The target was the probable chemoreceptor glutamine deamidase CheD, from bacteria.

Target sequence: MGATRTQGQELRTLALGSCVALIMMDPKARCIAMVHVVLPESSIDPARSQKKPGHFADTAVPALLGEMKKLGSDNVGKGMIIKLVGGANVMDPNNTFNIGKRNALAIKKALWKFGMGPRAEDIGGRISRSVSVDVDTGKVKITSPGRDGWEL

Starting minibinder sequence: QRKEEEDEEEDDYEVLRDLSKSQLEILFRIGELNEVEVVPKGDEDDLGKAEEEVLREMRRILRSQ

This is the structural model for those sequences.
């Protein structure tokens, strides 16, 4: 989990598979935060969710909002820009667990409890995604091996 | 209405209870490679190398189980 409001910085995560990057941006406070969600609910591993609340969709949303508040965001749910990236099926060839899709849906359900939803998302498929979020512009750039980058 | 919710996702987490302890540990080890970093912007060549290193380690973890 990372957050910044420092000019010239970015947040990044590399090689997302089934994990979903949850991105929050407050243009009024000029701060950004990002976390990568590994599993859809904390009941799967309660002890780990206490140490790493960002790894579970249900605990990640309130934890990331807490990070935004530390940086001076007072617009919890209001004016917050949300984007989701990742959630591919890269390691589940028979779609037995479908973790990526479940993560994305669980994040949306958790956001809904705070009156929030994603403005944009780039989810699914069988590709690896790396993500950067520019604190100065709010631009979300995505790369994947063998492709030119694109923006979300 | 209710059938579509159950068919679509409300109870889909039951499948995740079939994940073994070792499968869960692999997921969290891979998740640690995806940890969010705060970095200075503008290092595109270094980003490509970092991505390749993460992908290589990810494949190594998945092969070793």
């Amino acid at each position: 989990m990372g957050a910044t409001r420092t000019q010239g910085q970015e947040l990044r995560t590399l090689a997302l598979g089934s994990c979903v990057a949850l991105i929050m941006m407050d243009p009024k406070a000029r701060c950004i935060a990002m976390v990568h969600v590994v599993l859809p609910e904390s009941s799967i591993d309660p002890a780990r969710s206490q140490k790493k609340p960002g790894h579970f969709a249900d605990t990640a949303v309130p934890a990331l909002l807490g990070e935004m508040k530390k940086l001076g965001s007072d617009n919890v749910g209001k004016g917050m820009i949300i984007k989701l990236v990742g959630g591919a099926n890269v390691m589940d060839p028979n779609n037995t667990f479908n973790i990526g899709k479940r993560n994305a849906l669980a994040i949306k359900k958790a956001l809904w409890k705070f009156g929030m939803g994603p403005r944009a998302e780039d989810i699914g498929g069988r590709i690896s995604r790396s993500v950067s979020v520019d604190v100065d512009t709010g631009k979300v750039k995505i790369t994947s091996p063998g492709r030119d980058g694109w923006e979300l | 209405q209710r059938k579509e919710e159950e068919d679509e996702e409300e109870d889909d987490y039951e499948v995740l209870r079939d994940l073994s302890k070792s499968q869960l540990e692999i997921l969290f080890r891979i998740g640690e490679l995806n940890e969010v970093e705060v970095v200075p912007k503008g290092d595109e060549d270094d980003l490509g190398k970092a991505e390749e290193e993460v992908l290589r380690e990810m494949r190594r973890i998945l092969r070793s189980q």

All structures and binding effects described here are computational predictions rather than laboratory measurements.

The first design carried Glu37Gln + Gly48Arg, and its predicted affinity improved. The binder's Gln37 gave up a salt bridge to target Arg12 but kept the backbone hydrogen bonding between the two residues. In the binder's third helix, Gly48 had made no lasting contact, whereas arginine lay against target Thr143 and hydrogen-bonded to the backbone of Ser144 and Arg147. This new attachment probably outweighed the lost charge pair, although the mutations were not tested separately. Both were kept, and this became the working design.

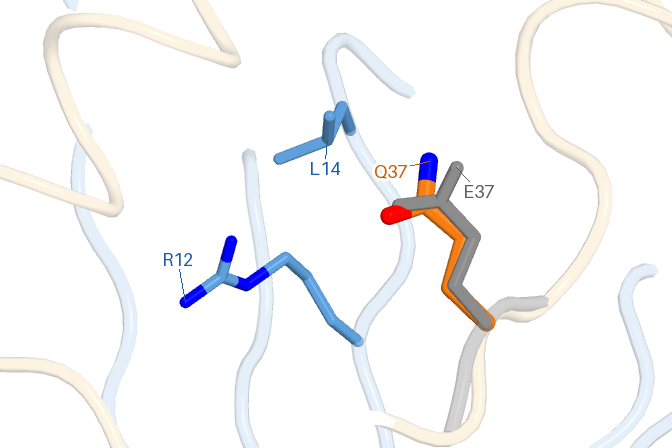
Glu37Gln is shown near target Arg12 and Leu14, with the old side chain in gray, the new one in orange and target residues in blue. Dashes in these pictures mark polar contacts in a single prediction; the text goes by what most predictions agree on, which may be fewer bonds.

Incorporating Asp12Pro + Phe28Ile + Asn34Gly + Gly42Leu was predicted to reduce affinity sharply. Proline removed the binder's salt bridge to target Arg102. Phe28, in the second helix, had nestled among target Val38, Leu39, Arg48 and Phe56, of which the smaller isoleucine reached only Arg48. Gly34 lacked the asparagine's hydrogen bonds to the target backbone at Leu14 and Ala15, and Leu42 added little. The lost aromatic packing and salt bridge were plausible causes, and the design was discarded.

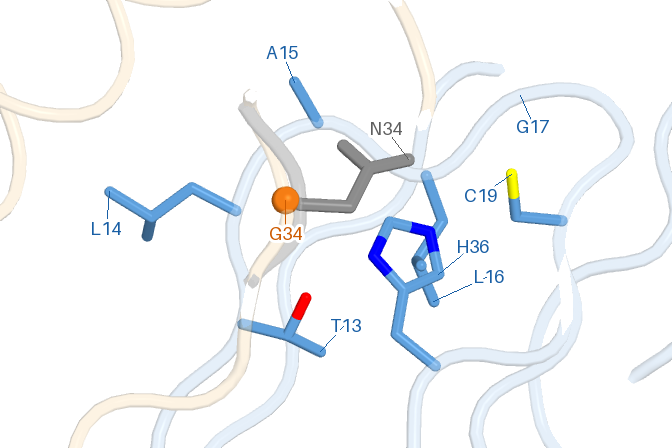
Asn34Gly is shown with target Thr13, Leu14, Ala15, Leu16 and His36.

The model suggested that Glu9Phe + Leu55Tyr left affinity lower than before. Both aromatic rings reached further, Phe9 adding target Lys109 to its contact with Leu105, and Tyr55 adding target Ser128 and Pro145 to Ala15. However, the binder's Glu44, Leu47 and Arg48 all stopped packing against target Thr143. The bulkier tyrosine may have displaced the third helix, and neither mutation was kept.

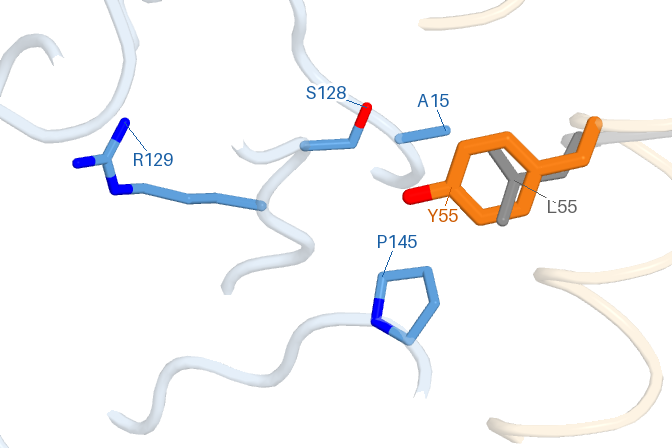
Leu55Tyr is shown with target Ala15, Ser128, Arg129 and Pro145.

The Val15Tyr + Glu35Ser + Ala50Leu + Leu62Thr change hurt predicted binding. In the first helix, Tyr15 traded contact with target Phe97 for Arg102. The short Ser35 lost the glutamate's hydrogen bond to the backbone of target Met1 and its packing against His36, while Leu50 and Thr62 only grazed target Leu14 and Met91, respectively. Several small losses probably added up, and the working design was retained.

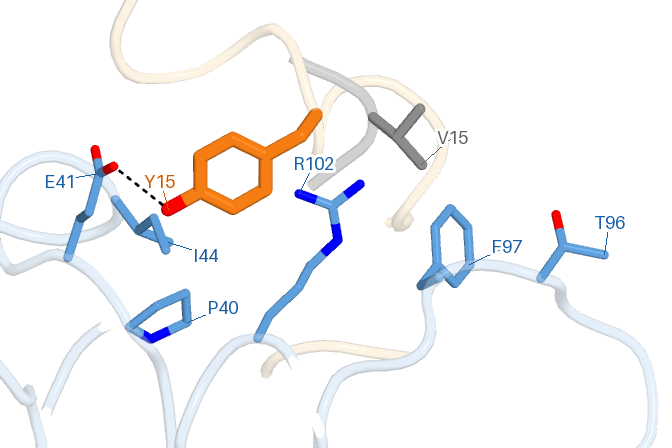
Val15Tyr is shown with target Pro40, Ile44, Phe97 and Arg102.

Predicted affinity for the Glu9Asp + Gln23Lys + Leu47Tyr + Glu51Asp variant went down. Asp9 no longer reached target Leu105, and position 23 remained peripheral. Tyr47 gained a hydrogen bond to target Thr143 but lost the leucine's packing against that residue and Ser130. The binder's Glu51 had hydrogen-bonded to both of these hydroxyl-bearing residues, whereas aspartate, one methylene shorter, held only Ser130. A looser third helix seemed the likely cost, and the set was dropped.

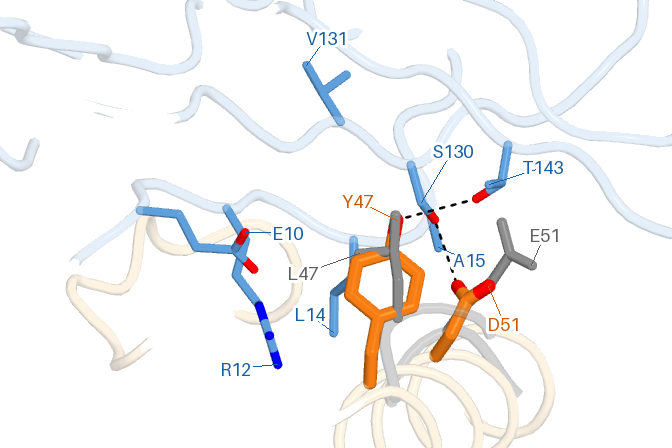
Leu47Tyr and Glu51Asp are shown with target Arg12, Leu14, Ser130 and Thr143.

According to the structural model, Tyr13Phe + Asp18Val + Gly31Ala + Ala50Glu left binding essentially unaffected. Phe13 lay against target Pro40 and Glu41 as tyrosine had, suggesting that the hydroxyl was dispensable, and position 18 stayed at the margin. The methyl group of Ala31 met target Val38, and Glu50 formed a salt bridge with target Arg12. These additions brought no clear benefit, so the working design stood.

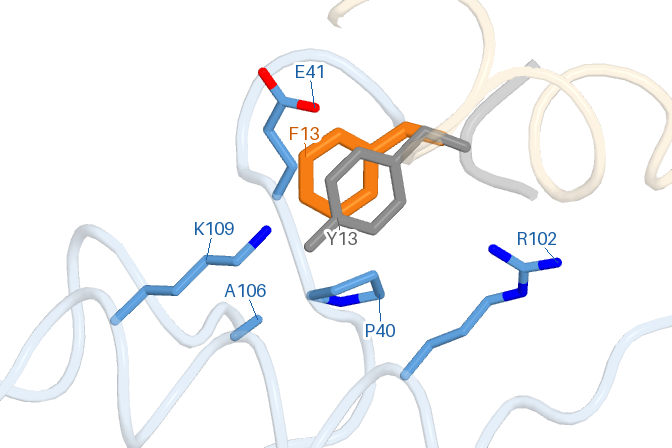
Tyr13Phe is shown with target Pro40, Glu41 and Arg102.

With Glu9Asp + Leu24Met + Arg48Trp + Ala50Phe, predicted affinity was severely compromised. Asp9 again fell short of target Leu105, and Met24 only brushed target Ile44, against which leucine had packed. Trp48 rested on target Pro145 but gave up the arginine's contact with Thr143 and its hydrogen bonds to the adjoining loop. Phe50 reached only target Leu14, as alanine had. The large rings apparently offered little in return for these losses, and the design was rejected.

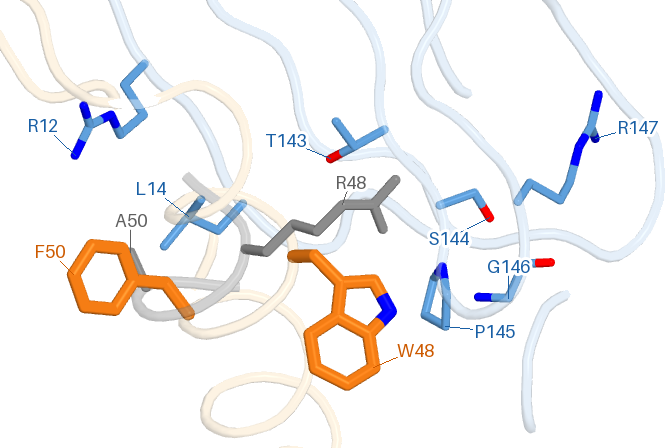
Arg48Trp and Ala50Phe are shown with target Leu14, Thr143, Ser144, Pro145 and Arg147.

Incorporating Leu16Glu + Leu24Arg was not expected to alter affinity appreciably. The binder's Leu16 had sat among target Pro40, Ile44, Phe97 and Arg102, and glutamate largely withdrew from this mostly nonpolar patch. Arg24 kept the contact with target Ile44 and added Leu39, as the long aliphatic stem of arginine allows. This may have compensated, but the contacts did not fully explain the tolerance. The working design kept both leucines.

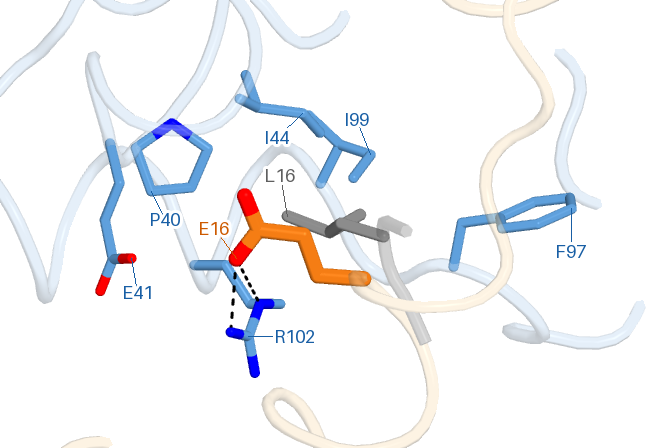
Leu16Glu is shown with target Pro40, Ile44, Phe97 and Arg102.

In the model, Arg48Ser + Met58Tyr left affinity for the target lower than before. Serine, like the original glycine, made no sustained contact from position 48, and the binder's Glu51 also lost its hydrogen bond to target Thr143. Tyr58 lay against target Met91, whereas methionine had lain against Ala15. The result again pointed to the value of holding Thr143, though the tyrosine may have contributed, and neither mutation was adopted.

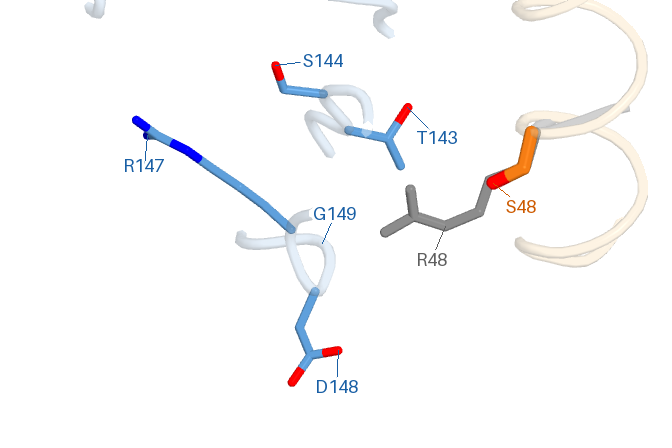
Arg48Ser is shown with target Thr143, Ser144 and Arg147.

The Leu19Lys + Glu35Gln + Lys41Ala + Glu51Asp change was predicted to hurt binding. Lys19 abandoned the leucine's hydrophobic contact with target Phe97, and Gln35 lost the hydrogen bond to target Met1. Ala41 preserved backbone pairing with target Gly8 but could not replace the lysine's salt bridges to Asp134 and Asp136. Asp51 once more missed target Thr143. Any of these losses could have mattered, and the set was discarded.

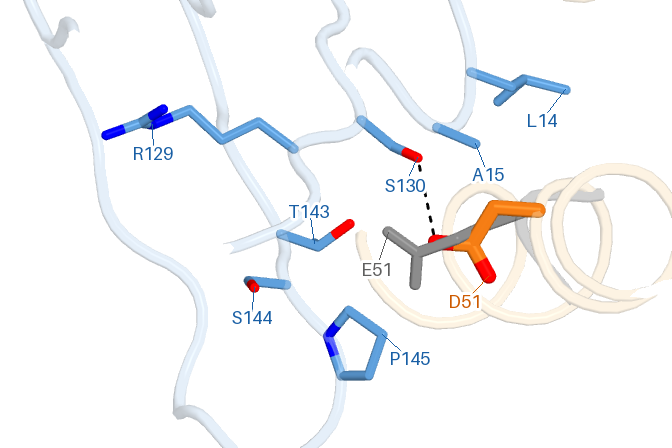
Glu51Asp is shown with target Leu14, Ser130, Thr143 and Pro145.

Predicted affinity for the Ala50Val + Leu62Trp variant fell. Val50 kept the alanine's contact with target Leu14. Near the binder's C terminus, Trp62 retained packing against target Met91, hydrogen-bonded to its backbone and also reached Asp92. These local gains did not explain the decline, although distant hydrogen bonds to target Arg102 and Met1 disappeared, perhaps because the binder shifted. The working design was unchanged.

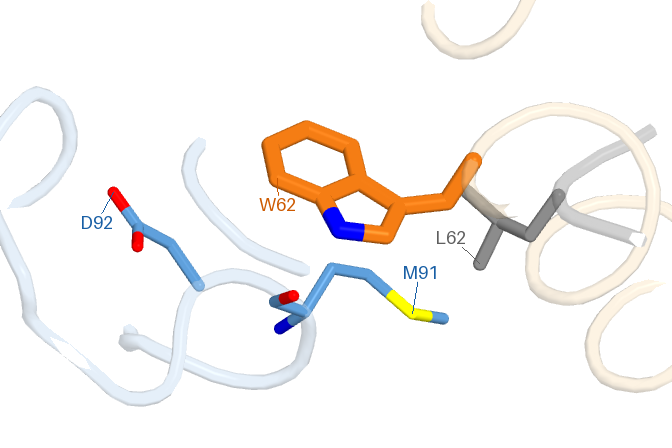
Leu62Trp is shown with target Met91 and Asp92.

According to the structural model, Gly31Ala + Asn34Gly + Val38Ile + Met58Gln increased binding to the target. Ala31 replaced a backbone hydrogen bond to target His36 with packing against His36 and Val38. Gly34 shed the asparagine's side-chain contacts but made backbone hydrogen bonds to target Thr13, Leu14 and His36. In the binder's strand, Ile38 added target Gln9 to the valine's contacts with Gly2, Thr4 and Leu11. Gln58 exchanged packing against target Ala15 for a hydrogen bond to its backbone.

A closer fit of the second helix and strand was a plausible explanation, but no mutation could be credited alone. Ala31 had already appeared in a neutral design and Gly34 in a much poorer one, so their companions evidently mattered. All four were carried into the new working design.

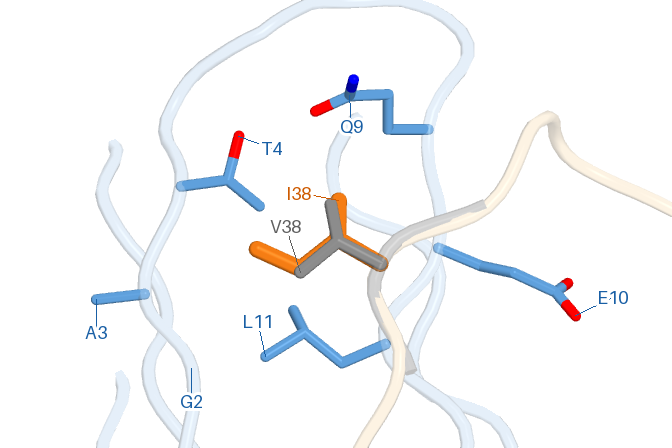
Val38Ile is shown with target Gly2, Thr4, Gln9 and Leu11.

Predicted affinity was compromised by Lys21Arg + Gly42Leu. Arg21 formed a salt bridge with target Asp45, where lysine had made no lasting contact. Leu42, however, lost the glycine's backbone hydrogen bond to target Glu10, and the binder's Gly34 lost its pairing with target Leu14. Both designs containing Leu42 had fared poorly, suggesting that the loop after the strand benefited from the conformational freedom of glycine. The pair was rejected.

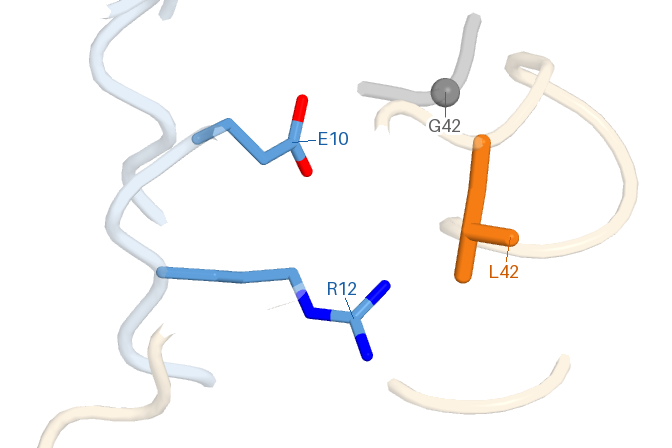
Gly42Leu is shown with target Glu10 and Arg12.

Incorporating Lys41Arg + Arg48Gln was predicted to leave affinity about the same. Arg41 reproduced the lysine's salt bridges to target Asp134 and Asp136, so either cation seemed to serve. Gln48 lost the hydrogen bonds to the backbone of target Ser144 and Arg147 but still packed against Thr143. That packing therefore appeared more important at position 48 than the charge or those hydrogen bonds. The working design remained in place.

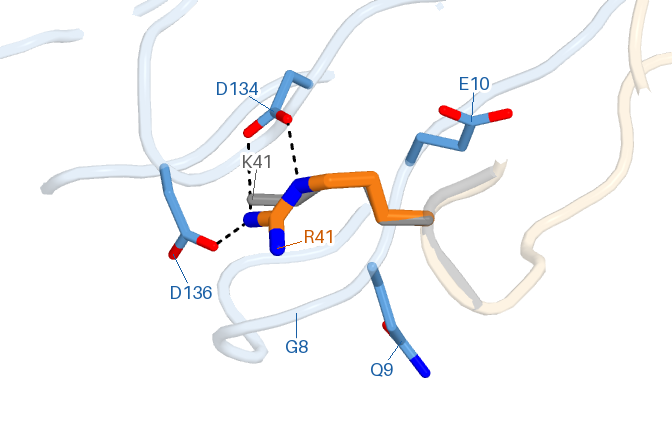
Lys41Arg is shown with target Gly8, Asp134 and Asp136.

The model suggested that Tyr13Phe + Glu44Leu + Leu55Asn + Leu62Tyr left affinity below that of the working design. Phe13 and Tyr62 preserved the contacts with target Glu41 and Met91, respectively. Leu44 still touched target Thr143 but lacked a side-chain hydrogen bond to the backbone of Gly149. Asn55 exchanged nonpolar packing against target Ala15 and Pro145 for a hydrogen bond to Ser128. These two third-helix mutations were the likelier causes, and the design was set aside.

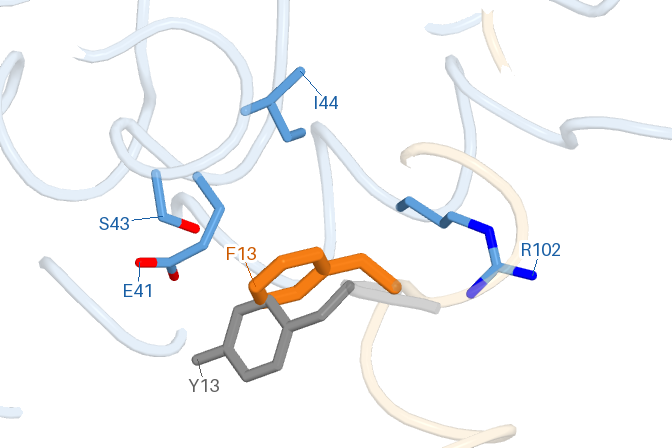
Tyr13Phe is shown with target Glu41, Ser43, Ile44 and Arg102.

The Glu5Leu + Arg48Asp change hurt binding in the model. Position 5 made no persistent contact with either side chain, which left Asp48 as the probable cause. The short carboxylate only skimmed target Thr143 and lost the arginine's hydrogen bonds, while the binder's Glu44 lost its hold on target Thr143 and Gly149. Repulsion from the nearby target Asp148 may also have played a part. Neither mutation was kept.

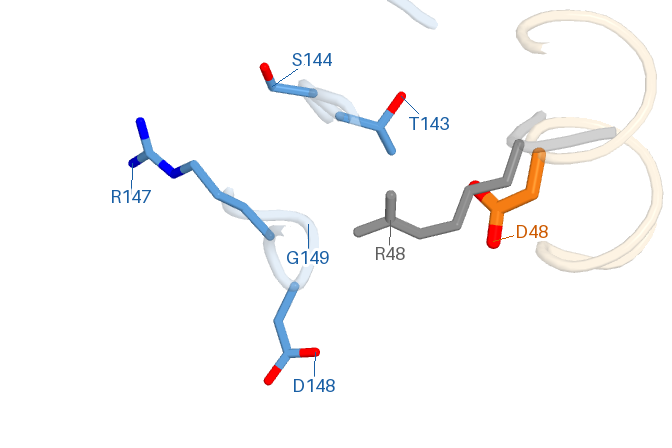
Arg48Asp is shown with target Thr143, Ser144, Arg147 and Asp148.

Predicted affinity for the Leu16Ala + Leu19Gln + Ile38Leu + Val54Phe variant dropped steeply. Ala16 and Gln19 both lost contact with the target, vacating the patch around its Phe97. Leu38 no longer reached target Gly2, and Phe54 touched only target Leu14 and Ala15, as valine had. Since an earlier design had tolerated replacement of the binder's Leu16, the damage may have come from losing both leucines together or from crowding by Phe54. The design was discarded.

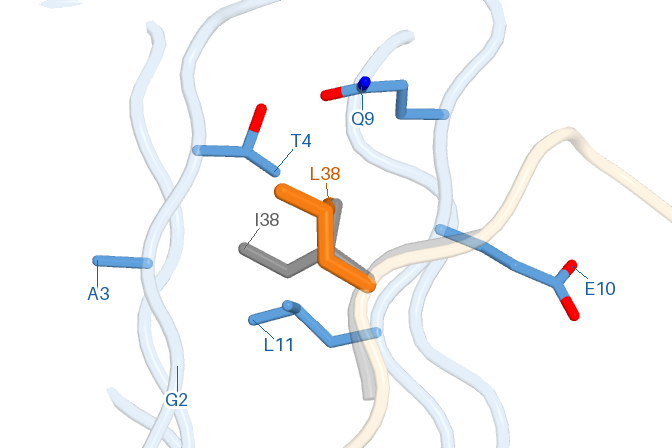
Ile38Leu is shown with target Gly2, Thr4, Gln9 and Leu11.

The best design overall thus carried Glu37Gln + Gly48Arg together with Gly31Ala + Asn34Gly + Val38Ile + Met58Gln. It was predicted to bind far better than the starting minibinder, and its interface was modelled with confidence.

Final sequence: QRKEEEDEEEDDYEVLRDLSKSQLEILFRIAELGEVQIVPKGDEDDLRKAEEEVLREQRRILRSQ

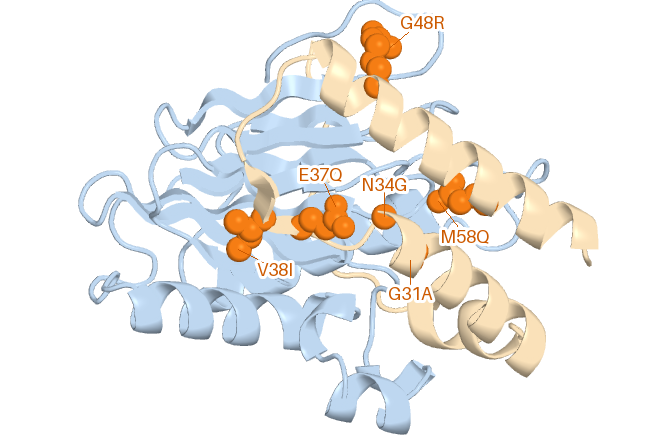
The whole final complex is shown with the target in pale blue, the binder in pale orange and the side chains that differ from the start as orange spheres.

The predictions favored a binder whose residues 37 to 42 paired through their backbone with the target between Gly8 and Arg12. This segment was well served by isoleucine at 38, lysine or arginine at 41 facing target Asp134 and Asp136, and glycine at 42. In the third helix, the favored arrangement surrounded target Thr143, with Glu44, Leu47, a long polar side chain such as arginine or glutamine at 48, and Glu51 reaching across to target Ser130. Along the same helix, the best design had alanine at 50, valine at 54, glutamine at 58 and leucines at 55 and 62.

On the other side of the interface, the predictions favored an aromatic Phe28 among target Val38, Leu39 and Phe56, small residues at 31 and 34 beside target His36, Leu19 against target Phe97, and Asp12 paired with target Arg102. Most of these preferences were inferred from combined mutations. Designs fared worse with serine, aspartate or tryptophan at 48, aspartate at 51, leucine at 42 or a polar residue at 19. Aromatic rings added to the third helix were also best avoided, since every design containing one lost predicted affinity, even when the ring made new contacts.